Student: The target is zebrafish D-galactoside-specific lectin isoform X1: MLLNFGLLISYVPDDYNLMFAKTVVICEGHLGVVKCGPMSGIVIFDANYGRTDNTTCLRRPHRRHLNTNCTSPNTLDIVTKSCAGRHCILAASNDVFSDPCIGTRKYLKVVFGCAGYDR

The starting minibinder is: VSEEAKEVFKAILAALLEAAAKMPPEDQKNVVKILGSAKSFEDFKKMVLGEDGDEDEPSPFDSLVQLFVSEGLMSPEEAAKRREEAKKALEAQ

Tutor: All the structures and binding effects here come from computation, not measurement.

Student: Should binder Asp27 to Asn, with Ser63 to Asn, be considered a gain-of-binding variant?

Tutor: Yes, it is predicted to gain binding. Asn27, in helix 2, keeps its hydrogen bond to the target's Ile89 backbone and adds one to target His87. Asn63, in helix 4, trades a hydrogen bond with target His30 for one to the neighboring Leu31 backbone. Amides can donate and accept hydrogen bonds, which may suit both sites, though neither substitution is isolated. This becomes the working design.

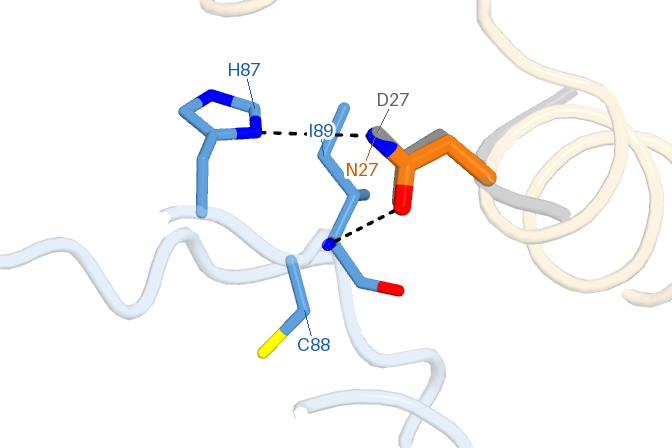
Asp27 to Asn beside target His87, Cys88 and Ile89, with the old side chain gray, the new one orange and target residues blue. Here and below, any dashes link polar atoms that lie close in one sampled model; some don't hold up in repeat predictions, and the text doesn't count them.

Student: Tell me whether Glu57 to Ser, with Pro60 to Val, affects binding.

Tutor: It seems to: predicted binding weakens sharply, with no reliable placement on the target. Loop residue Glu57 makes no lasting contact in the working design, whereas Pro60, in helix 4, rests against target His30. Losing proline's rigid ring could disturb that fit, but either substitution may be responsible.

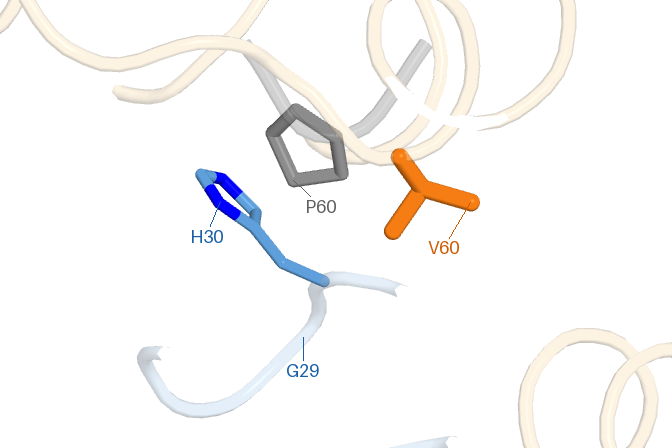
Pro60 to Val near target Gly29 and His30, overlaid on the earlier pose.

Student: How does the Asn30 to Met variant stack up against the working design?

Tutor: Far behind it in predicted binding, with no trustworthy pose. Asn30, in helix 2, hydrogen-bonds to the target's Ile89 backbone and touches its Ala91. Methionine is longer and cannot replace that bond, so the site probably needs a compact polar group.

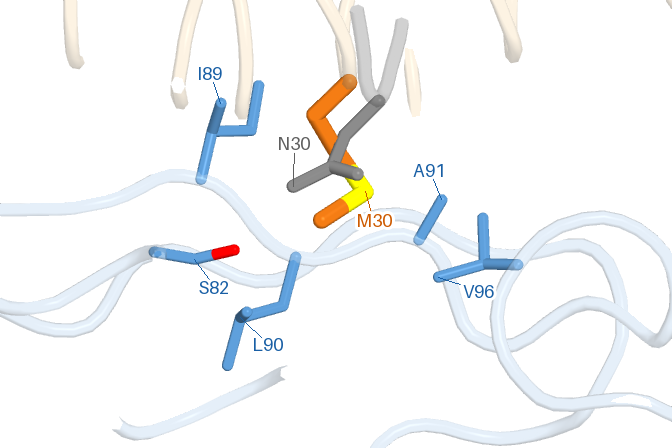
Asn30 to Met among target Ser82, Ile89, Leu90, Ala91 and Val96.

Student: Does Pro60 to Leu, with Glu71 to Asp, count as a gain of binding?

Tutor: No, it is predicted to lose a great deal, and the pose becomes uncertain. The proline against target His30 is gone again, and shortening Glu71, in helix 4, might strain its hydrogen bond to target His87. Suspicion grows around Pro60, without singling it out.

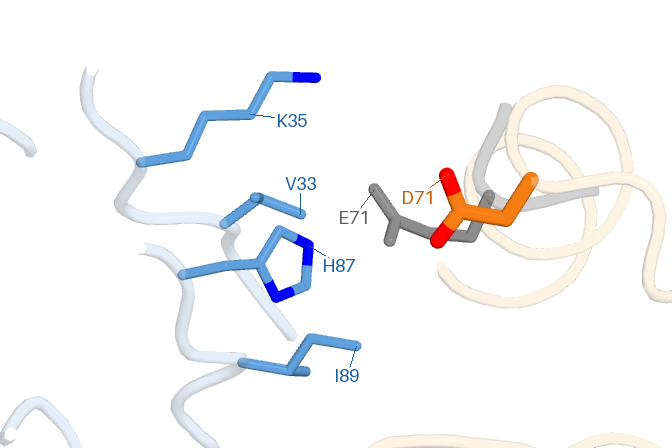
Glu71 to Asp near target Val33, Lys35, His87 and Ile89, overlaid on the earlier pose.

Student: Tell me whether Leu64 to Thr affects how the binder holds the target.

Tutor: It seems to: predicted binding improves greatly. Leu64, in helix 4, only grazes target Leu31, while the smaller threonine settles against it. Binder Glu57 also gains contact with target Cys27, and binder Glu71 with target Val33. Less bulk may let the helix seat better. Thr64 joins the working design.

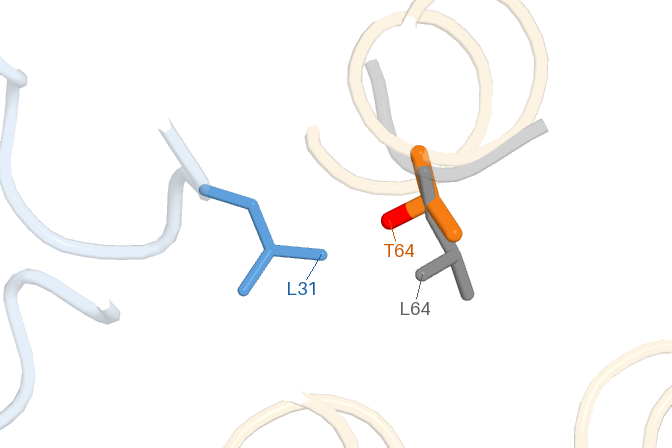
Leu64 to Thr beside target Leu31.

Student: How does Asp56 to Tyr, with Thr64 to Leu, compare with the working design?

Tutor: It falls behind in predicted binding. Tyr56 reaches from the loop to target Cys27, Cys57 and Leu58, where aspartate had no lasting contact, but Leu64 again only skims target Leu31. Undoing the helpful threonine is the likelier cause, so Thr64 stays.

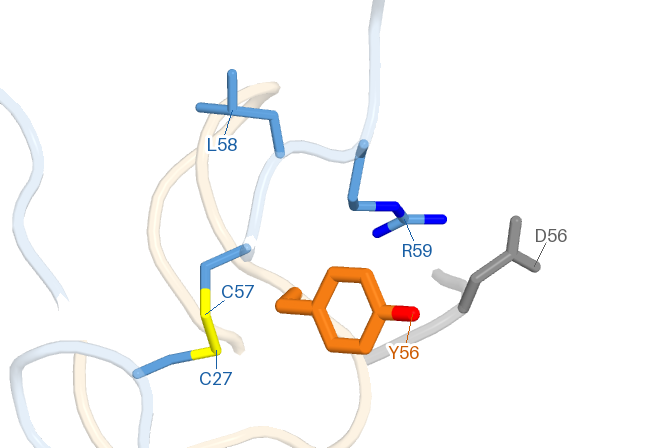
Asp56 to Tyr near target Cys27, Cys57, Leu58 and Arg59, with the old binder overlaid on the new pose.

Student: Should Glu51 to Ala, with Asp52 to Tyr, be considered a gain-of-binding variant?

Tutor: No, predicted binding is neutral. Ala51 gives up a faint contact with target Arg105, while Tyr52, replacing an uninvolved aspartate, lies against that arginine and hydrogen-bonds to target Glu28. These new loop contacts bring no net benefit, and the pair is not kept.

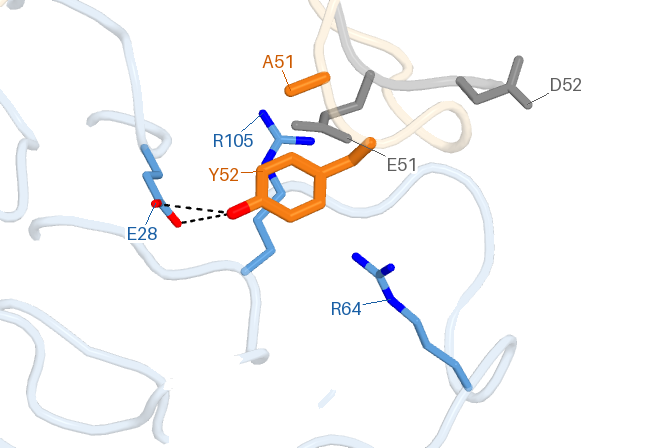
Glu51 to Ala and Asp52 to Tyr near target Glu28, Arg64 and Arg105, with the old binder overlaid on the new pose.

Student: Tell me whether Lys33 to Ala, with Leu73 to Val, affects binding.

Tutor: It seems to: predicted binding improves. Lys33, in helix 2, leans on target Val96, whereas alanine just brushes target Ser93, Asp95 and Val96. Loop position 73 stays off the interface, and binder Glu71 shifts from target Val33 to Ile89. Removing a long, flexible side chain might ease the fit, but the contacts don't settle the cause. Both substitutions enter the working design.

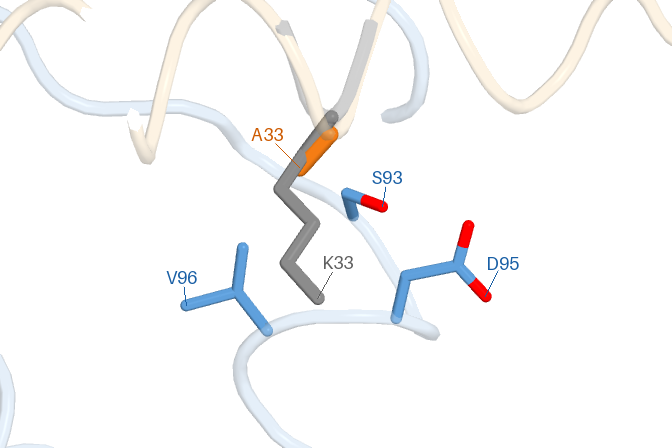
Lys33 to Ala beside target Ser93, Asp95 and Val96.

Student: How does Glu55 to Ala, with Leu67 to Val, stack up?

Tutor: Roughly level in predicted binding. Leu67, in helix 4, covers target Leu31, Gly32, Val33 and Ile89, and valine keeps all but the glycine. Ala55 adds only a glancing loop contact with target Arg59. A smaller hydrophobic side chain seems adequate at 67, but the working design is unchanged.

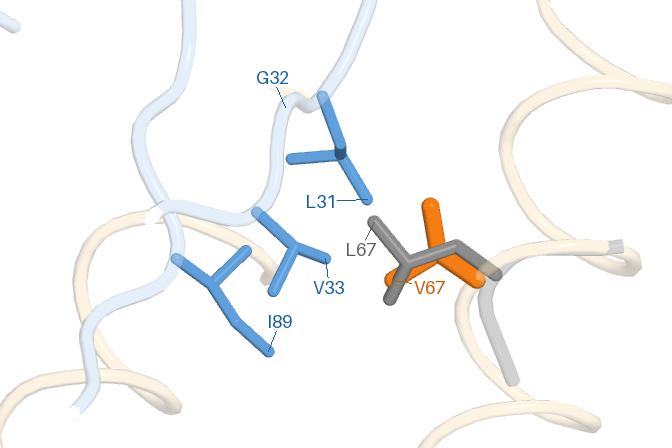
Leu67 to Val against target Leu31, Gly32, Val33 and Ile89.

Student: Is Glu57 to Phe a gain-of-binding variant?

Tutor: No, binding is computed to be neutral. Glu57 now forms a salt bridge with target Arg105, and phenylalanine exchanges it for contact with target Cys27 and Arg59. The exchange may be even, or this loop position may matter little. Glu57 stays.

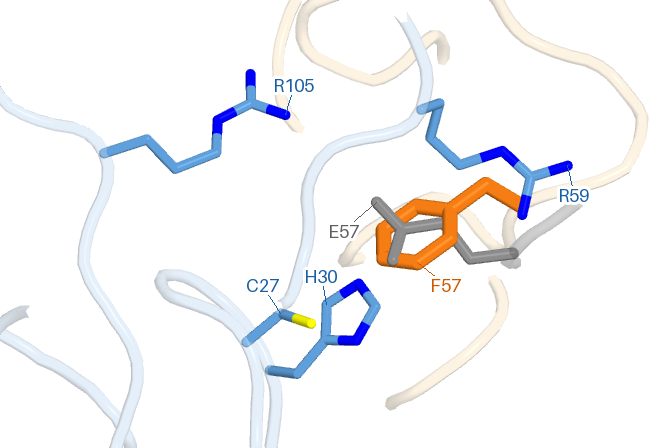
Glu57 to Phe among target Cys27, His30, Arg59 and Arg105.

Student: Tell me whether Asn30 to Ile, with Glu51 to Ala, affects binding.

Tutor: It seems to: predicted binding weakens severely, leaving no dependable pose. Isoleucine cannot make Asn30's hydrogen bond to the target's Ile89 backbone, and alanine removes the salt bridge Glu51 now has with target Arg105. Ala51 was tolerated in another pairing, while Met30 alone was very damaging, so position 30 is the stronger suspect.

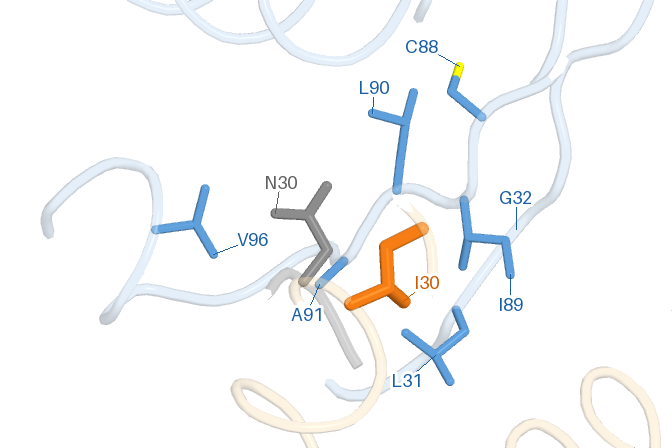
Asn30 to Ile near target Leu31, Cys88, Ile89, Leu90 and Ala91, overlaid on the earlier pose.

Student: Where does Asp54 to Ser, with Asn63 to Trp, stand against the working design?

Tutor: Far behind it in the prediction, with no convincing pose. Loop residue Asp54 hardly reaches target Arg59, but Asn63 sits against target His30 and hydrogen-bonds to the Leu31 backbone. A bulky tryptophan plausibly crowds that spot, although it is not tried alone.

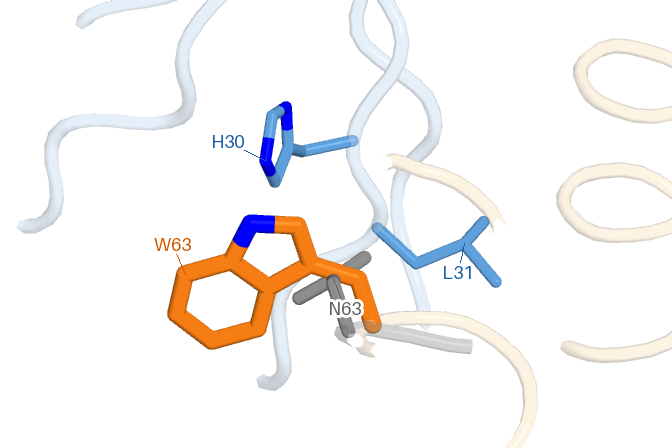
Asn63 to Trp beside target His30 and Leu31, overlaid on the earlier pose.

Student: Should Ala33 to Val, with Glu51 to Lys, be considered a gain of binding?

Tutor: No, the predicted loss is large, and the binder cannot be placed reliably. Lys51 replaces the salt bridge to target Arg105 with a like charge. Val33 puts a branched side chain, less suited to helices than alanine, near target Ser93, Asp95 and Val96. Either or both could contribute.

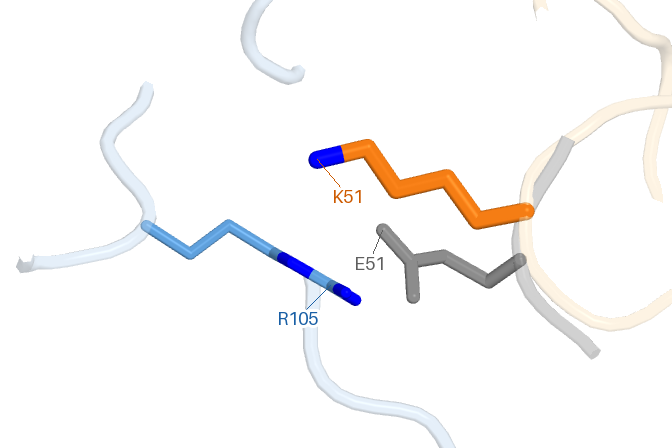
Glu51 to Lys near target Arg105.

Student: Tell me whether Met23 to Phe, with Glu57 to Phe, affects binding.

Tutor: It doesn't appear to in the prediction. Phe23, in a loop, touches target Ile89 as methionine does. Phe57 swaps the salt bridge with target Arg105 for contact with target Cys57, Leu58 and Arg59. Other contacts come and go, including the loss of binder Thr64's with target Leu31. Neither aromatic ring is kept.

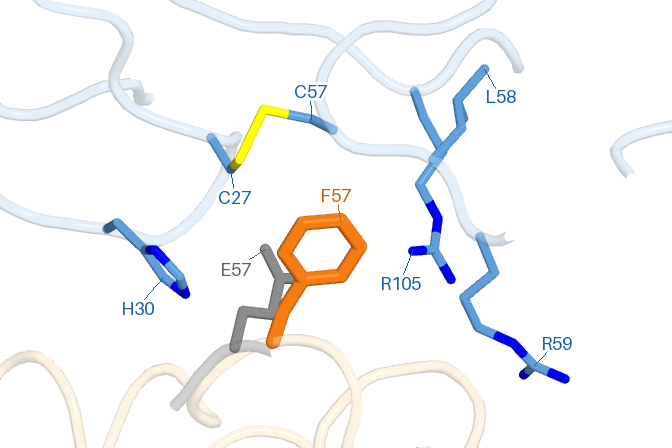
Glu57 to Phe among target Cys27, His30, Cys57, Leu58, Arg59 and Arg105.

Student: How does the Leu67 to Glu variant stack up?

Tutor: Far behind in predicted binding. Glutamate only grazes target Leu31 and Val33, giving up leucine's contact with target Gly32 and Ile89. Binder Asn27 also loses its hydrogen bond to target His87. A charge is probably costly on this greasy patch, which offers little to replace the water around it.

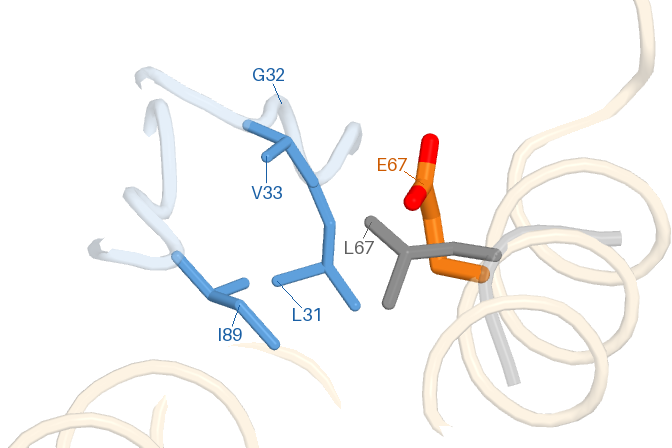
Leu67 to Glu against target Leu31, Gly32, Val33 and Ile89.

Student: Does Ile34 to Thr, with Glu71 to Asn, make a gain-of-binding variant?

Tutor: No, predicted binding drops steeply, and no credible pose remains. Ile34, in helix 2, nestles against target Gly29, Leu31 and Ala91, a nonpolar surface that the smaller, polar threonine may cover poorly. Asn71 may also disturb Glu71's contacts with target His87 and Ile89, so the blame cannot be divided.

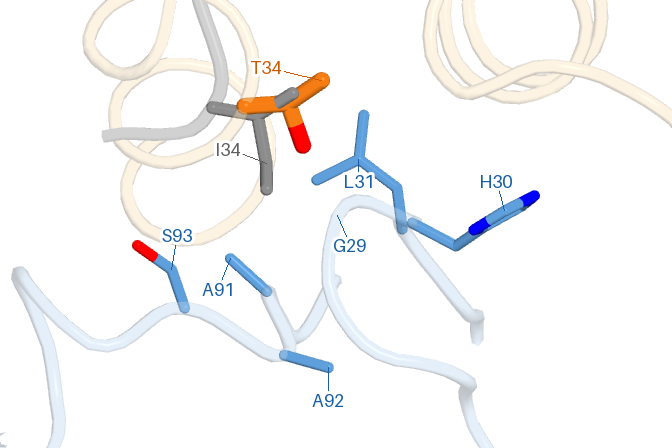
Ile34 to Thr near target Gly29, Leu31 and Ala91, overlaid on the earlier pose.

Student: Tell me whether Glu51 to Arg, with Glu71 to Asp, affects binding.

Tutor: It doesn't appear to, as modelled. Arg51 lies against target Arg105 despite their like charges and hydrogen-bonds to the target's Cys57 backbone. Asp71 still bonds to target His87 but loses Ile89. So positive charge at 51 can be tolerated, and Asp71's showing here points further toward Leu60 as the cause of that earlier loss. The working design stands.

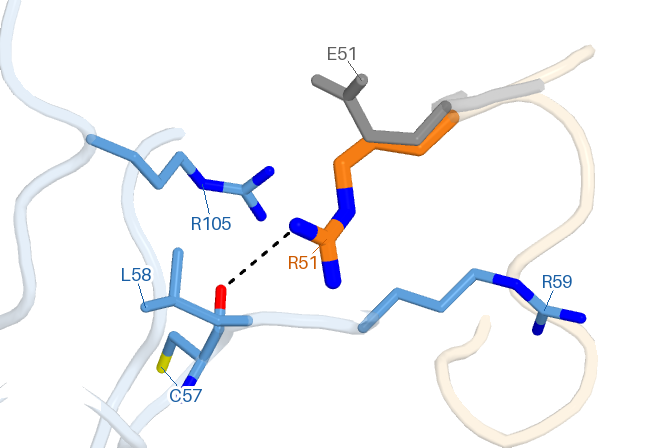
Glu51 to Arg near target Cys57, Leu58, Arg59 and Arg105.

Student: How does Leu17 to Phe, with Asn27 to Asp, compare with the working design?

Tutor: Roughly level in predicted binding, so it is not adopted. Position 17, in helix 1, stays away from the target. Asp27 loses contact with target His87 and Cys88 but keeps the hydrogen bond to the Ile89 backbone. The His87 bond therefore looks dispensable, which cautions against crediting Asn27 for the first gain.

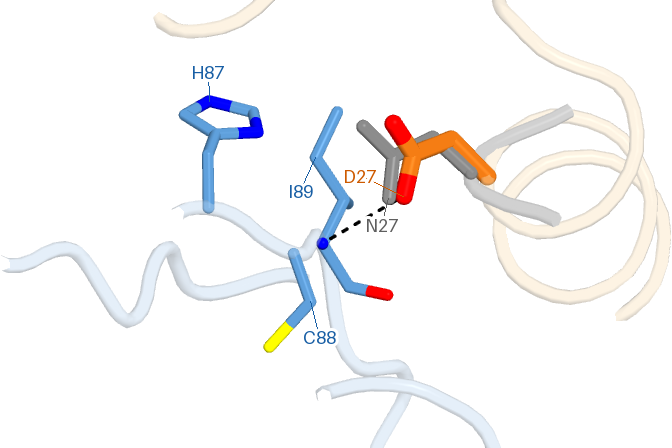
Asn27 to Asp beside target His87, Cys88 and Ile89.

Student: Should Leu67 to Gln be considered a gain-of-binding variant?

Tutor: No, it is predicted to lose binding, though less than with glutamate. Of leucine's target contacts, glutamine keeps only Leu31, and binder Asn27 again loses its bond to target His87. Together with valine's result, this suggests that polarity hurts here and charge hurts more.

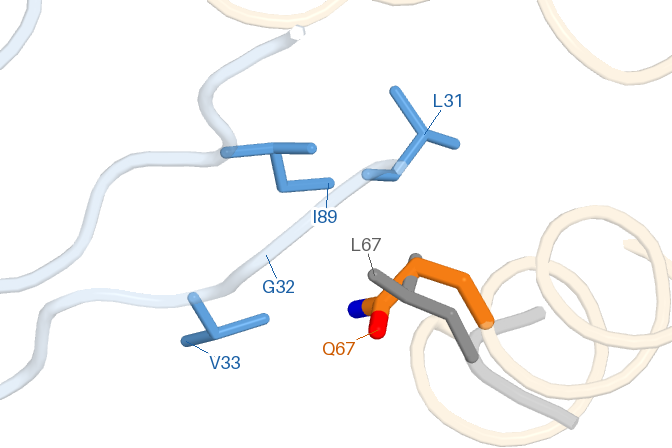
Leu67 to Gln against target Leu31, Gly32, Val33 and Ile89.

Student: Which design comes out best overall?

Tutor: The one carrying Asp27 to Asn, Lys33 to Ala, Ser63 to Asn, Leu64 to Thr and Leu73 to Val. It is predicted to bind far better than the start, with a confidently modelled interface. Its sequence is: VSEEAKEVFKAILAALLEAAAKMPPENQKNVVAILGSAKSFEDFKKMVLGEDGDEDEPSPFDNTVQLFVSEGVMSPEEAAKRREEAKKALEAQ

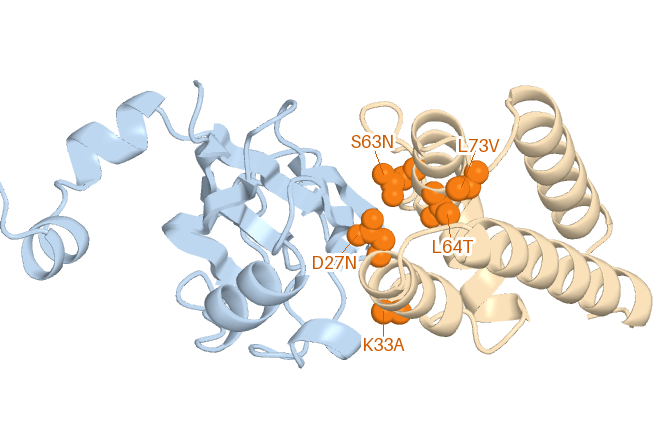
The final complex, with the target pale blue, the binder pale orange and side chains that differ from the start as orange spheres.

Student: What does this target want from a binder?

Tutor: The predictions favor helices 2 and 4 fitting closely over the target strands that carry Leu31, Val33 and Ile89. They favor a hydrophobic side chain at binder position 67, leucine or valine, and the smaller threonine over leucine at 64. Around these, they favor compact polar groups that hydrogen-bond to the target's backbone: Asn30 and either Asn or Asp at 27 for Ile89, and Asn63 for Leu31.

On evidence from paired substitutions only, they also favor keeping binder Ile34 and Pro60, alanine at 33, and an acidic residue at 71 facing target His87. The binder loop near target Arg59 and Arg105 accepts several chemistries, but added aromatic contacts there bring no predicted gain. The things to avoid are polar or charged side chains at 67, hydrophobic replacements for Asn30 and, probably, bulk at 63.